# Designing a minibinder for a DNA alkylation repair protein

A tryptophan sits on a helix of our target, a DNA alkylation repair protein from Pseudomonadota, in a site rich in arginine and lysine. Its ring offers both a broad face and a hydrogen-bond donor. What should a binder set against such a surface?

Target sequence: MTPEAYVGHVRHALQPLADPAAAARMRAYMRDQFPFLGIPTPARRRALRALPTVPWRDREWVAVAQRLWREPEREYRYAAADLLRKYAKRFDPAHIAPILALAQAEPWWDTVDSLAVTIGTVIARERKTGADAQARADAWIEHRSPWVRRIAMLHQLGWRLETDEARLFRYARTLAPESDVFVRKAIGWALRDYAHWNPAAVSAFLAAHRDHLSALTVREARKHLEA

Starting minibinder, 91 residues: MSEGKAESEIAGRKLTLKASNGKVTITIVSDDFPIEADFELTNKSDEDAKIKITLEGDPKLPKELTVPAKKKAEVAVLPSGSDVLVQKEIV

Predicted structure:
């Protein structure tokens, strides 16, 4: 099995599921930015589970994702993102750069957020070796792309008690002046996610920085903290 | 696996699924925290079942879906910016 042959299996599995009426609705939901096959997520994932099992560790999955990213219909990128996330715990950190490049190709929250979690999984695994794995995220917080800055803000999603709280709050302060709605939402989301595990720290942070955070960020961050 | 009710979490918020009757088995299919939740719903009853989906702190929920009598549904609950998208397939 080669990456090219596996991509052929993905295309063969997904193409028969296309639904033009659903595609039109999905396209409209994404502000008409991208074409769609019209495949809902449960159907797509069911089709992917039926694909051949292959003994690949990491680089072949990145090659598969890169080829699927060339397809115009958005569900091929969703399939790629699912496969990358499934095997993320095996990935060498060298694969972070090509995955970040995928996130920047026709970016929107639908692909960016999934890849942010994948990148975060690779970084979390790298941290366990004693490496300064989050140094790259420190650079990303100053990146020219708001989507890369959003990835930096979100890369600790799901880390629970393993979250680097000082870094999380530093990123929130650094990004607080930004007007980009997706950056503002990312700050709120990352704080909300962590609030489940340290609600006192997040409440204190919001109280201390309320005048510098957008109303949108504060509202999103407080959703877990509200009774 | 739960009967009639299941709880999970997406995007740092509590997600609750509740069936109109206890003969619907709700199984968590995916554990892709923190960004989504996938479920399998098995309606073992002779009646259509309504499934109410609620998300903590979202005034635009609950959303509802129907699982026909004696059928299964696969459901994905996905973050969509500041909202959630519910997608269903009857199996």
């Amino acid at each position: 099995m080669t990456p090219e042959a596996y991509v052929g299996h993905v295309r063969h599995a997904l193409q028969p599921l296309a639904d033009p009426a659903a595609a039109a609705r999905m396209r409209a939901y994404m502000r008409d930015q991208f074409p769609f096959l019209g495949i809902p997520t449960p159907a797509r994932r069911r089709a992917l589970r039926a694909l051949p099992t292959v003994p690949w560790r990491d680089r072949e999955w990145v090659a598969v994702a890169q080829r699927l990213w060339r397809e115009p219909e958005r569900e091929y990128r969703y399939a790629a993102a699912d496969l990358l996330r499934k095997y993320a715990k095996r990935f060498d950190p060298a694969h972070i750069a090509p995955i970040l490049a995928l996130a920047q190709a026709e970016p929107w929250w639908d692909t960016v957020d999934s890849l942010a979690v994948t990148i975060g999984t690779v970084i979390a695994r790298e941290r366990k070796t004693g490496a300064d794995a989050q140094a790259r995220a420190d650079a990303w917080i100053e990146h020219r792309s708001p989507w890369v800055r959003r990835i930096a803000m979100l890369h600790q999603l799901g880390w629970r008690l393993e979250t680097d709280e000082a870094r999380l709050f530093r990123y929130a302060r650094t990004l607080a002046p930004e007007s980009d709605v997706f950056v503002r939402k990312a700050i709120g989301w990352a704080l909300r996610d962590y609030a489940h595990w340290n609600p006192a720290a997040v409440s204190a942070f919001l109280a201390a920085h309320r005048d510098h955070l957008s109303a949108l960020t504060v509202r999103e961050a407080r959703k877990h903290l509200e009774a | 696996m739960s009967e009639g009710k299941a709880e999970s979490e997406i995007a740092g918020r509590k997600l609750t699924l509740k069936a109109s009757n206890g003969k619907v088995t709700i199984t968590i299919v995916s554990d892709d925290f923190p960004i989504e939740a996938d479920f399998e719903l098995t309606n073992k009853s002779d009646e259509d079942a309504k499934i109410k989906i609620t998300l903590e702190g979202d005034p635009k929920l609950p959303k509802e879906l129907t699982v026909p009598a004696k059928k299964k549904a696969e459901v994905a609950v996905l973050p969509s910016g500041s909202d959630v998208l519910v997608q269903k397939e009857i199996v």

Every structure and binding outcome here is computed, not measured. Each trial mutates the baseline, the best design so far. Mutated residues belong to the binder, and their contact partners to the target.

## Trial 1

Q: In E9M/A11V/E56R/Q87N, both glutamates are peripheral, A11 rests on that tryptophan, W189, and Q87 hydrogen-bonds to T41. Does the variant retain less predicted affinity than the baseline?

A: Yes, far less. No reliable complex emerges, so contacts cannot tell us which mutation is responsible.

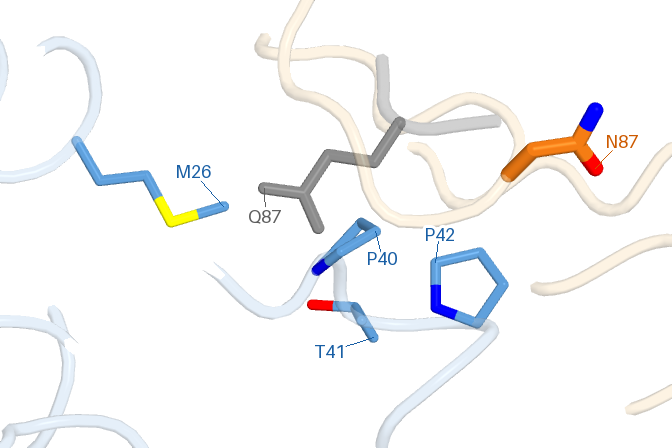
Q87N, overlaid on the earlier pose near target P40 and T41, with the old side chain gray, the new orange and target residues blue. In every panel, a dashed line is a polar contact in that particular model; only those that persist from model to model count as bonds in the text.

## Trial 2

Q: Binder loop residue F33 only grazes V117 and R160. Does F33H improve predicted binding?

A: Yes, and it enters the baseline. Histidine lies against R85 and hydrogen-bonds to it, suggesting that a ring able to accept a hydrogen bond suits this spot.

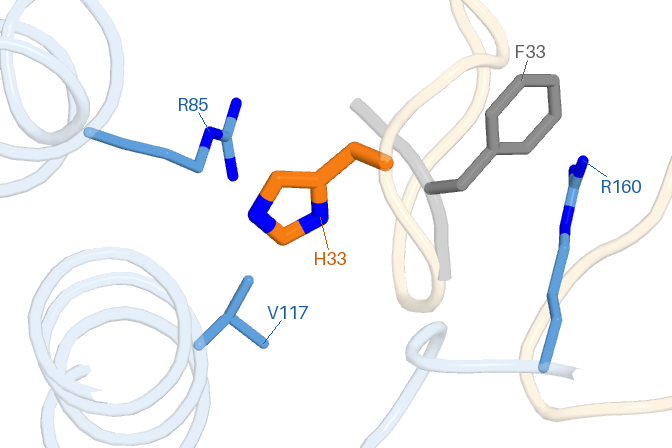
F33H beside target R85, V117 and R160.

## Trial 3

Q: The binder's A11, in a loop, touches W189 and makes a backbone hydrogen bond to R192. Is modelled binding stronger or weaker with A11S?

A: Stronger, so serine stays. It keeps both contacts and adds a hydrogen bond to W189, probably gaining from a hydroxyl that needs little extra room.

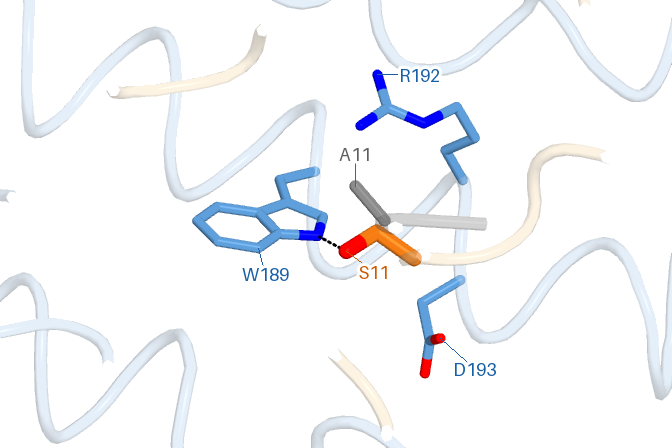
A11S beside target W189, R192 and D193.

## Trial 4

Q: R13K/E74R/A76D/L78E alters strand positions: R13 lies against R192, E74 pairs with R46 and R49, and A76 and L78 touch T41. Is predicted affinity reduced?

A: Yes. D76 gains a salt bridge to R45, but R74 faces positive R49, E78 scarcely reaches T41, and K13 still sits by R192. Charge reversal and lost packing may outweigh the new bridge.

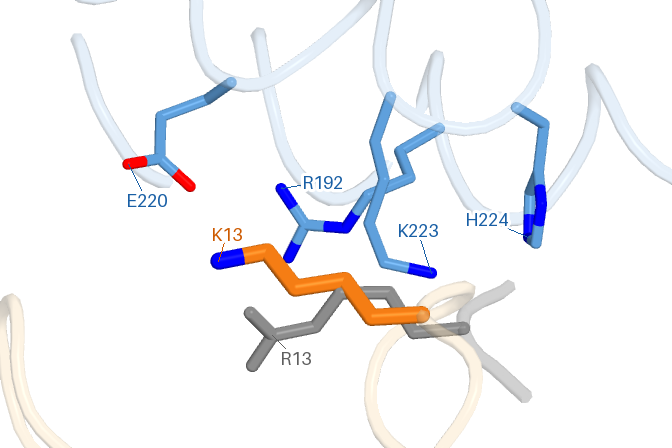
R13K near target R192 and K223.

## Trial 5

Q: Before L78A/G81N/E89A/V91P, L78 touches T41, E89 hydrogen-bonds to the A43 backbone, and G81 and V91 make only glancing contact. Is the variant a stronger predicted binder?

A: No, it is weaker. N81 reaches W109 and F182, but A78 loses steady contact and A89 packs without the hydrogen bond. Either loss could matter, as could proline in a strand.

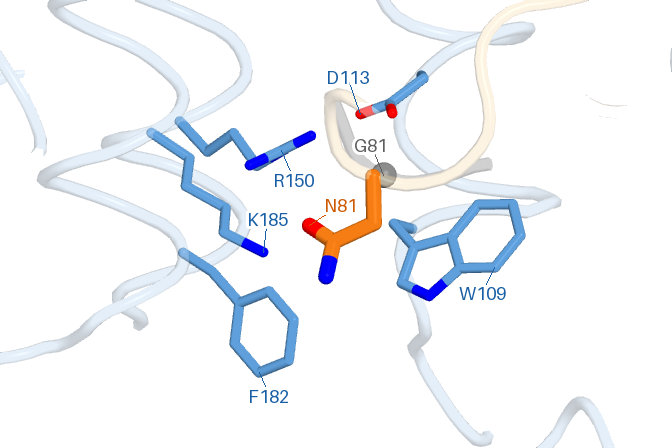
G81N near target W109 and F182.

## Trial 6

Q: E9L/I35V/E36R/E74I replaces peripheral E9, shortens I35 against D113, V117 and W189, and removes salt bridges from E36 to R45 and R85 and from E74 to R46 and R49. Does predicted binding improve?

A: No, it becomes far worse, with no dependable binding geometry. Placing the binder's R36 among target arginines is a plausible cause, though not an isolated one.

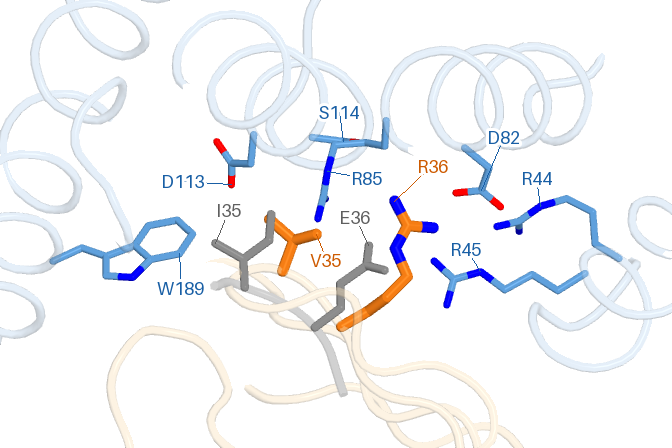
I35V/E36R near target R45, R85, D113 and W189.

## Trial 7

Q: The binder's strand residue L78 leans on T41. With L78M alone, is computed binding stronger or weaker?

A: Weaker. Methionine still touches T41, and binder P79 now meets W189, so the contacts do not explain the decline.

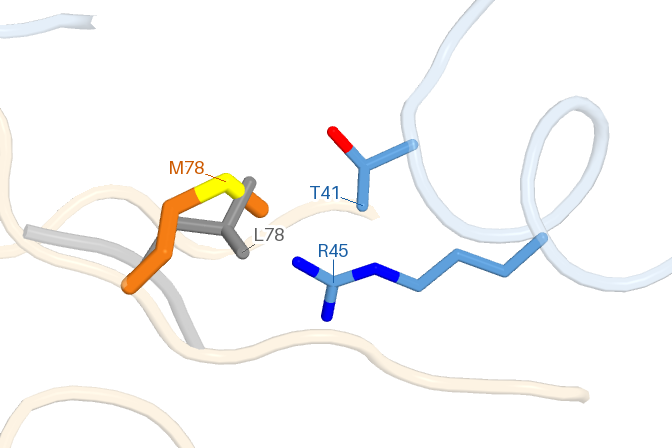
L78M beside target T41 and R45.

## Trial 8

Q: K18, on a binder strand, has no lasting contact with the target. Does K18E lower the expected affinity?

A: No, it is about the same, and the baseline stands. E18 also lacks a partner, although binder E56 gains a hydrogen bond to H224. Negative charge away from the interface seems to offer little here.

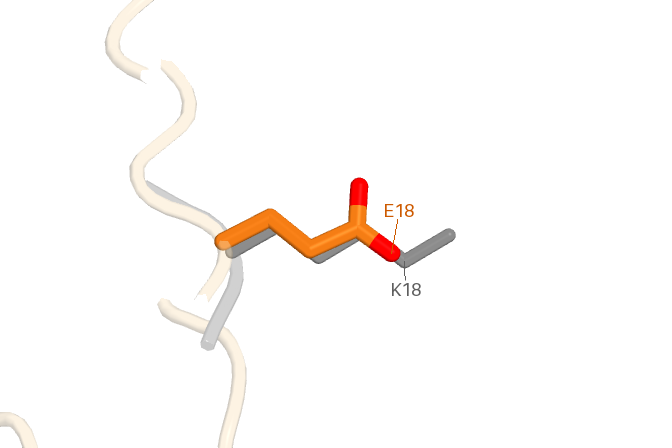
K18E, with no target residue near enough to draw.

## Trial 9

Q: S11A/G12L/L15V/L78K removes the hydroxyl bonded to W189, enlarges a loop glycine near R192, trims a leucine outside the interface and charges the residue touching T41. Is this a stronger predicted binder?

A: No, it is far weaker and cannot be placed reliably. Undoing the helpful serine probably contributes, and leucine may crowd the loop.

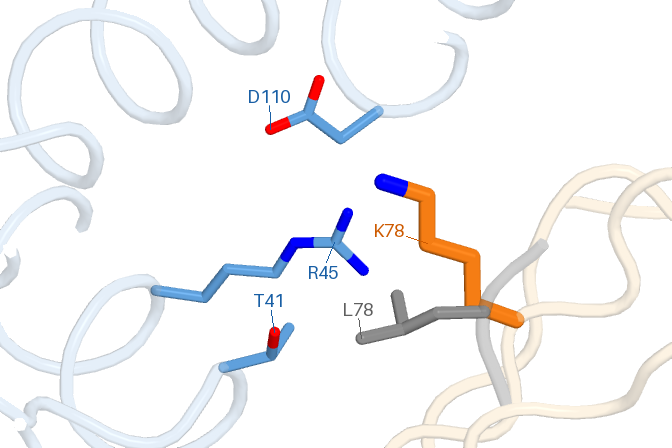
L78K near target T41, R45 and D110.

## Trial 10

Q: Consider I35L/D38K/S80Y/V91R. I35 touches V117 and W189, D38 pairs with R45, S80 hydrogen-bonds to Y29, and V91 brushes R46. Do these mutations improve modelled binding?

A: No, they make it much worse, leaving no convincing complex. New positive charges near target arginines could repel, and tyrosine may not fit where serine does.

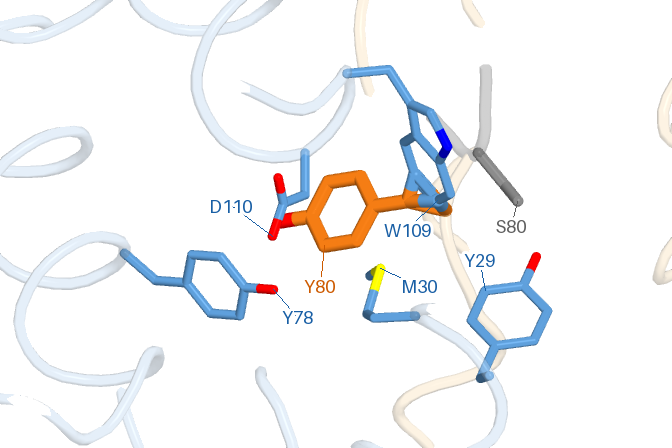
S80Y near target Y29 and W109.

## Trial 11

Q: In E36Q/P79A/L85Q/Q87R, the outgoing E36 bridges R45 and R85, Q87 hydrogen-bonds to T41, and P79 and L85 hardly engage. Is predicted binding stronger or weaker?

A: Far weaker. Q36 hydrogen-bonds to R45 but forms no salt bridge, and R87 touches T41 without hydrogen bonding. A new bond from Q85 to Y29 apparently cannot compensate.

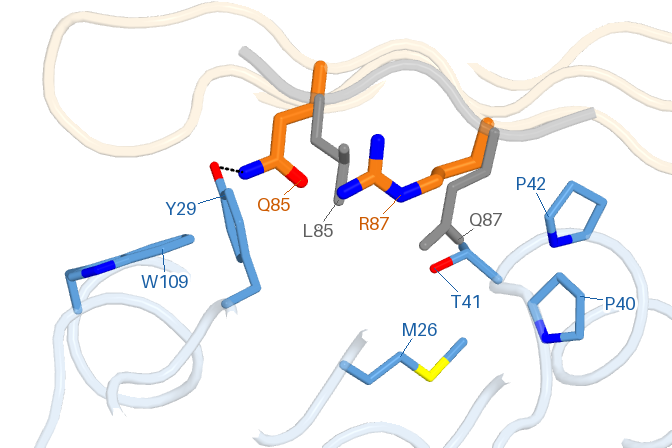
Q87R/L85Q near target Y29, T41 and P42.

## Trial 12

Q: V77I/L78M/P79A/E89L changes strand residues: V77 has no steady partner, L78 touches T41, P79 skims W109 and W189, and E89 hydrogen-bonds to A43. Does the variant retain less predicted affinity?

A: No, it holds more and becomes the baseline. M78 now lies on W109 and D110, L89 covers P42 and A43, and I77 and A79 make little contact. Binder S80 switches its hydrogen bond from Y29 to D113, while binder H33 loses its bond to R85. Since L78M alone hurts, its companions may redirect it or outweigh its cost.

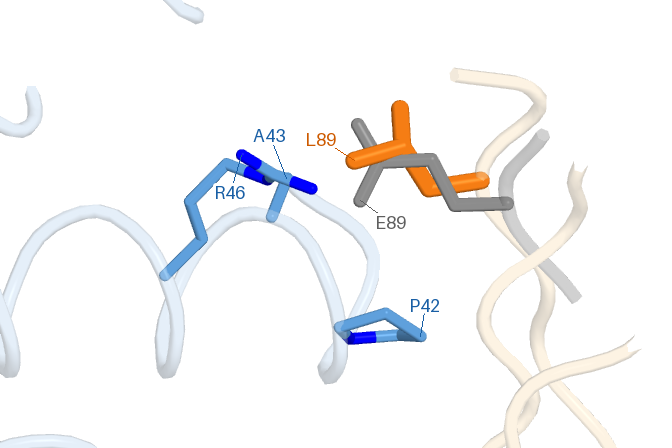
E89L beside target P42, A43 and R46.

## Trial 13

Q: In this baseline, binder S11 only brushes W189, I35 touches D113, V117 and W189, G57 grazes K223, and S80 hydrogen-bonds to D113. Is the loop variant S11N/I35L/G57D/S80G predicted to bind more strongly?

A: No, more weakly. N11 hydrogen-bonds to W189, L35 keeps the same partners and D57 meets K223. G80, however, gives up serine's bond and packing, perhaps the costliest change.

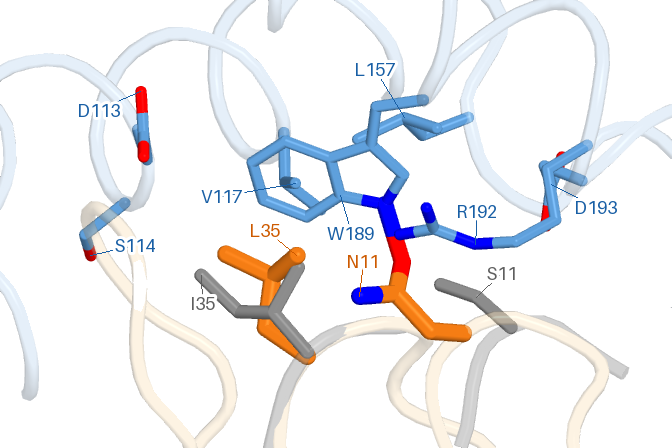
I35L/S11N near target V117, W189 and R192.

## Trial 14

Q: With S30T/I35F/E56Q/E74I, we replace S30 near R85, I35 against V117 and W189, E56 near H224, and E74, paired with R46 and R49. Does computed binding improve?

A: Yes, and all four carry forward. F35 keeps isoleucine's partners, possibly filling the space better. Q56 hydrogen-bonds to the backbone of H224 and E226, while T30 remains marginal. I74 touches P42 without the salt bridges, which appear dispensable in this combination. Elsewhere, binder D32 pairs with R160 and binder D83 hydrogen-bonds to Y29.

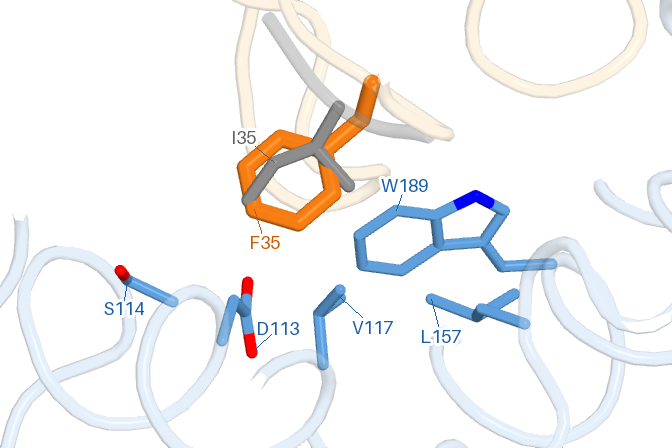
I35F beside target D113, V117 and W189.

## Trial 15

Q: H33D/F35T/Q56E/S82D alters loops where H33 touches R85 and V117, F35 meets V117 and W189, Q56 holds the target backbone, and S82 hydrogen-bonds to R150. Is expected binding stronger or weaker?

A: Much weaker, despite salt bridges from D33 to R85 and D82 to K185. Both ring replacements lose V117, E56 loses the backbone bonds, and D82 approaches negative E220. Added charge pairs seem a poor exchange for that fit.

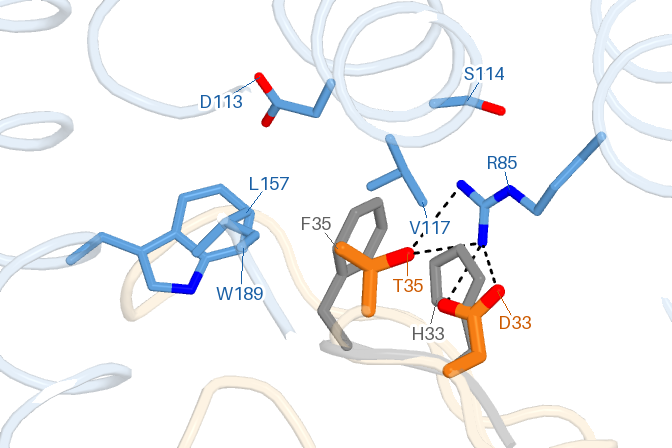
F35T/H33D near target R85, V117 and W189.

## Trial 16

Q: Q56I/G81A/S82D/K88N replaces Q56, bonded to H224 and E226, S82, bonded to R150, and the lightly engaged G81 and K88. Does predicted affinity fall?

A: No, it stays about level, and the baseline is kept. A81 settles against W189 and D82 pairs with R150 and K185, perhaps offsetting the hydrogen bonds lost at binder positions 56 and 80.

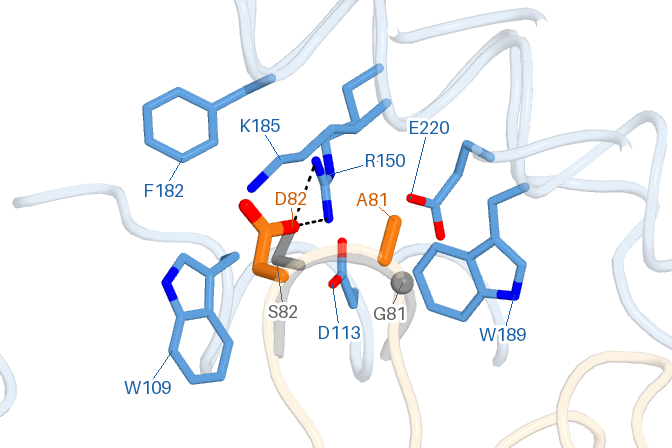
S82D/G81A near target R150, K185 and W189.

## The resulting design

The best design comes from trial 14 and carries A11S/S30T/F33H/I35F/E56Q/E74I/V77I/L78M/P79A/E89L. Its interface is confidently modelled, and its predicted binding is far better than the start's.

Final sequence: MSEGKAESEISGRKLTLKASNGKVTITIVTDDHPFEADFELTNKSDEDAKIKITLQGDPKLPKELTVPAKKKAIVAIMASGSDVLVQKLIV

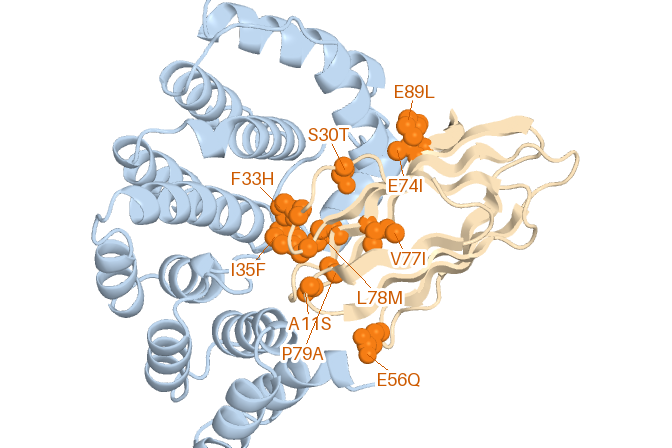
The final complex, with the target pale blue, the binder pale orange and side chains that differ from the start as orange spheres.

So what does this target want? The predictions favor serine at binder position 11, beside W189, and histidine at 33, beside R85, the only gains traced to single mutations. Evidence from grouped mutations supports nonpolar packing by F35 on V117 and W189, M78 on W109, and L89 on P42 and A43. It also supports acids at binder positions 36 and 38 facing R45, and hydrogen bonds from binder Q56, S80 and Q87 to H224, D113 and T41, respectively.

The predictions disfavor combinations that neutralize or reverse those acids, add bulk at binder positions 12 or 80, put charge at 78, or swap the rings at 33 and 35 for small polar side chains. Even on this basic surface, added negative charge appears to be no substitute for close packing and well-placed hydrogen bonds.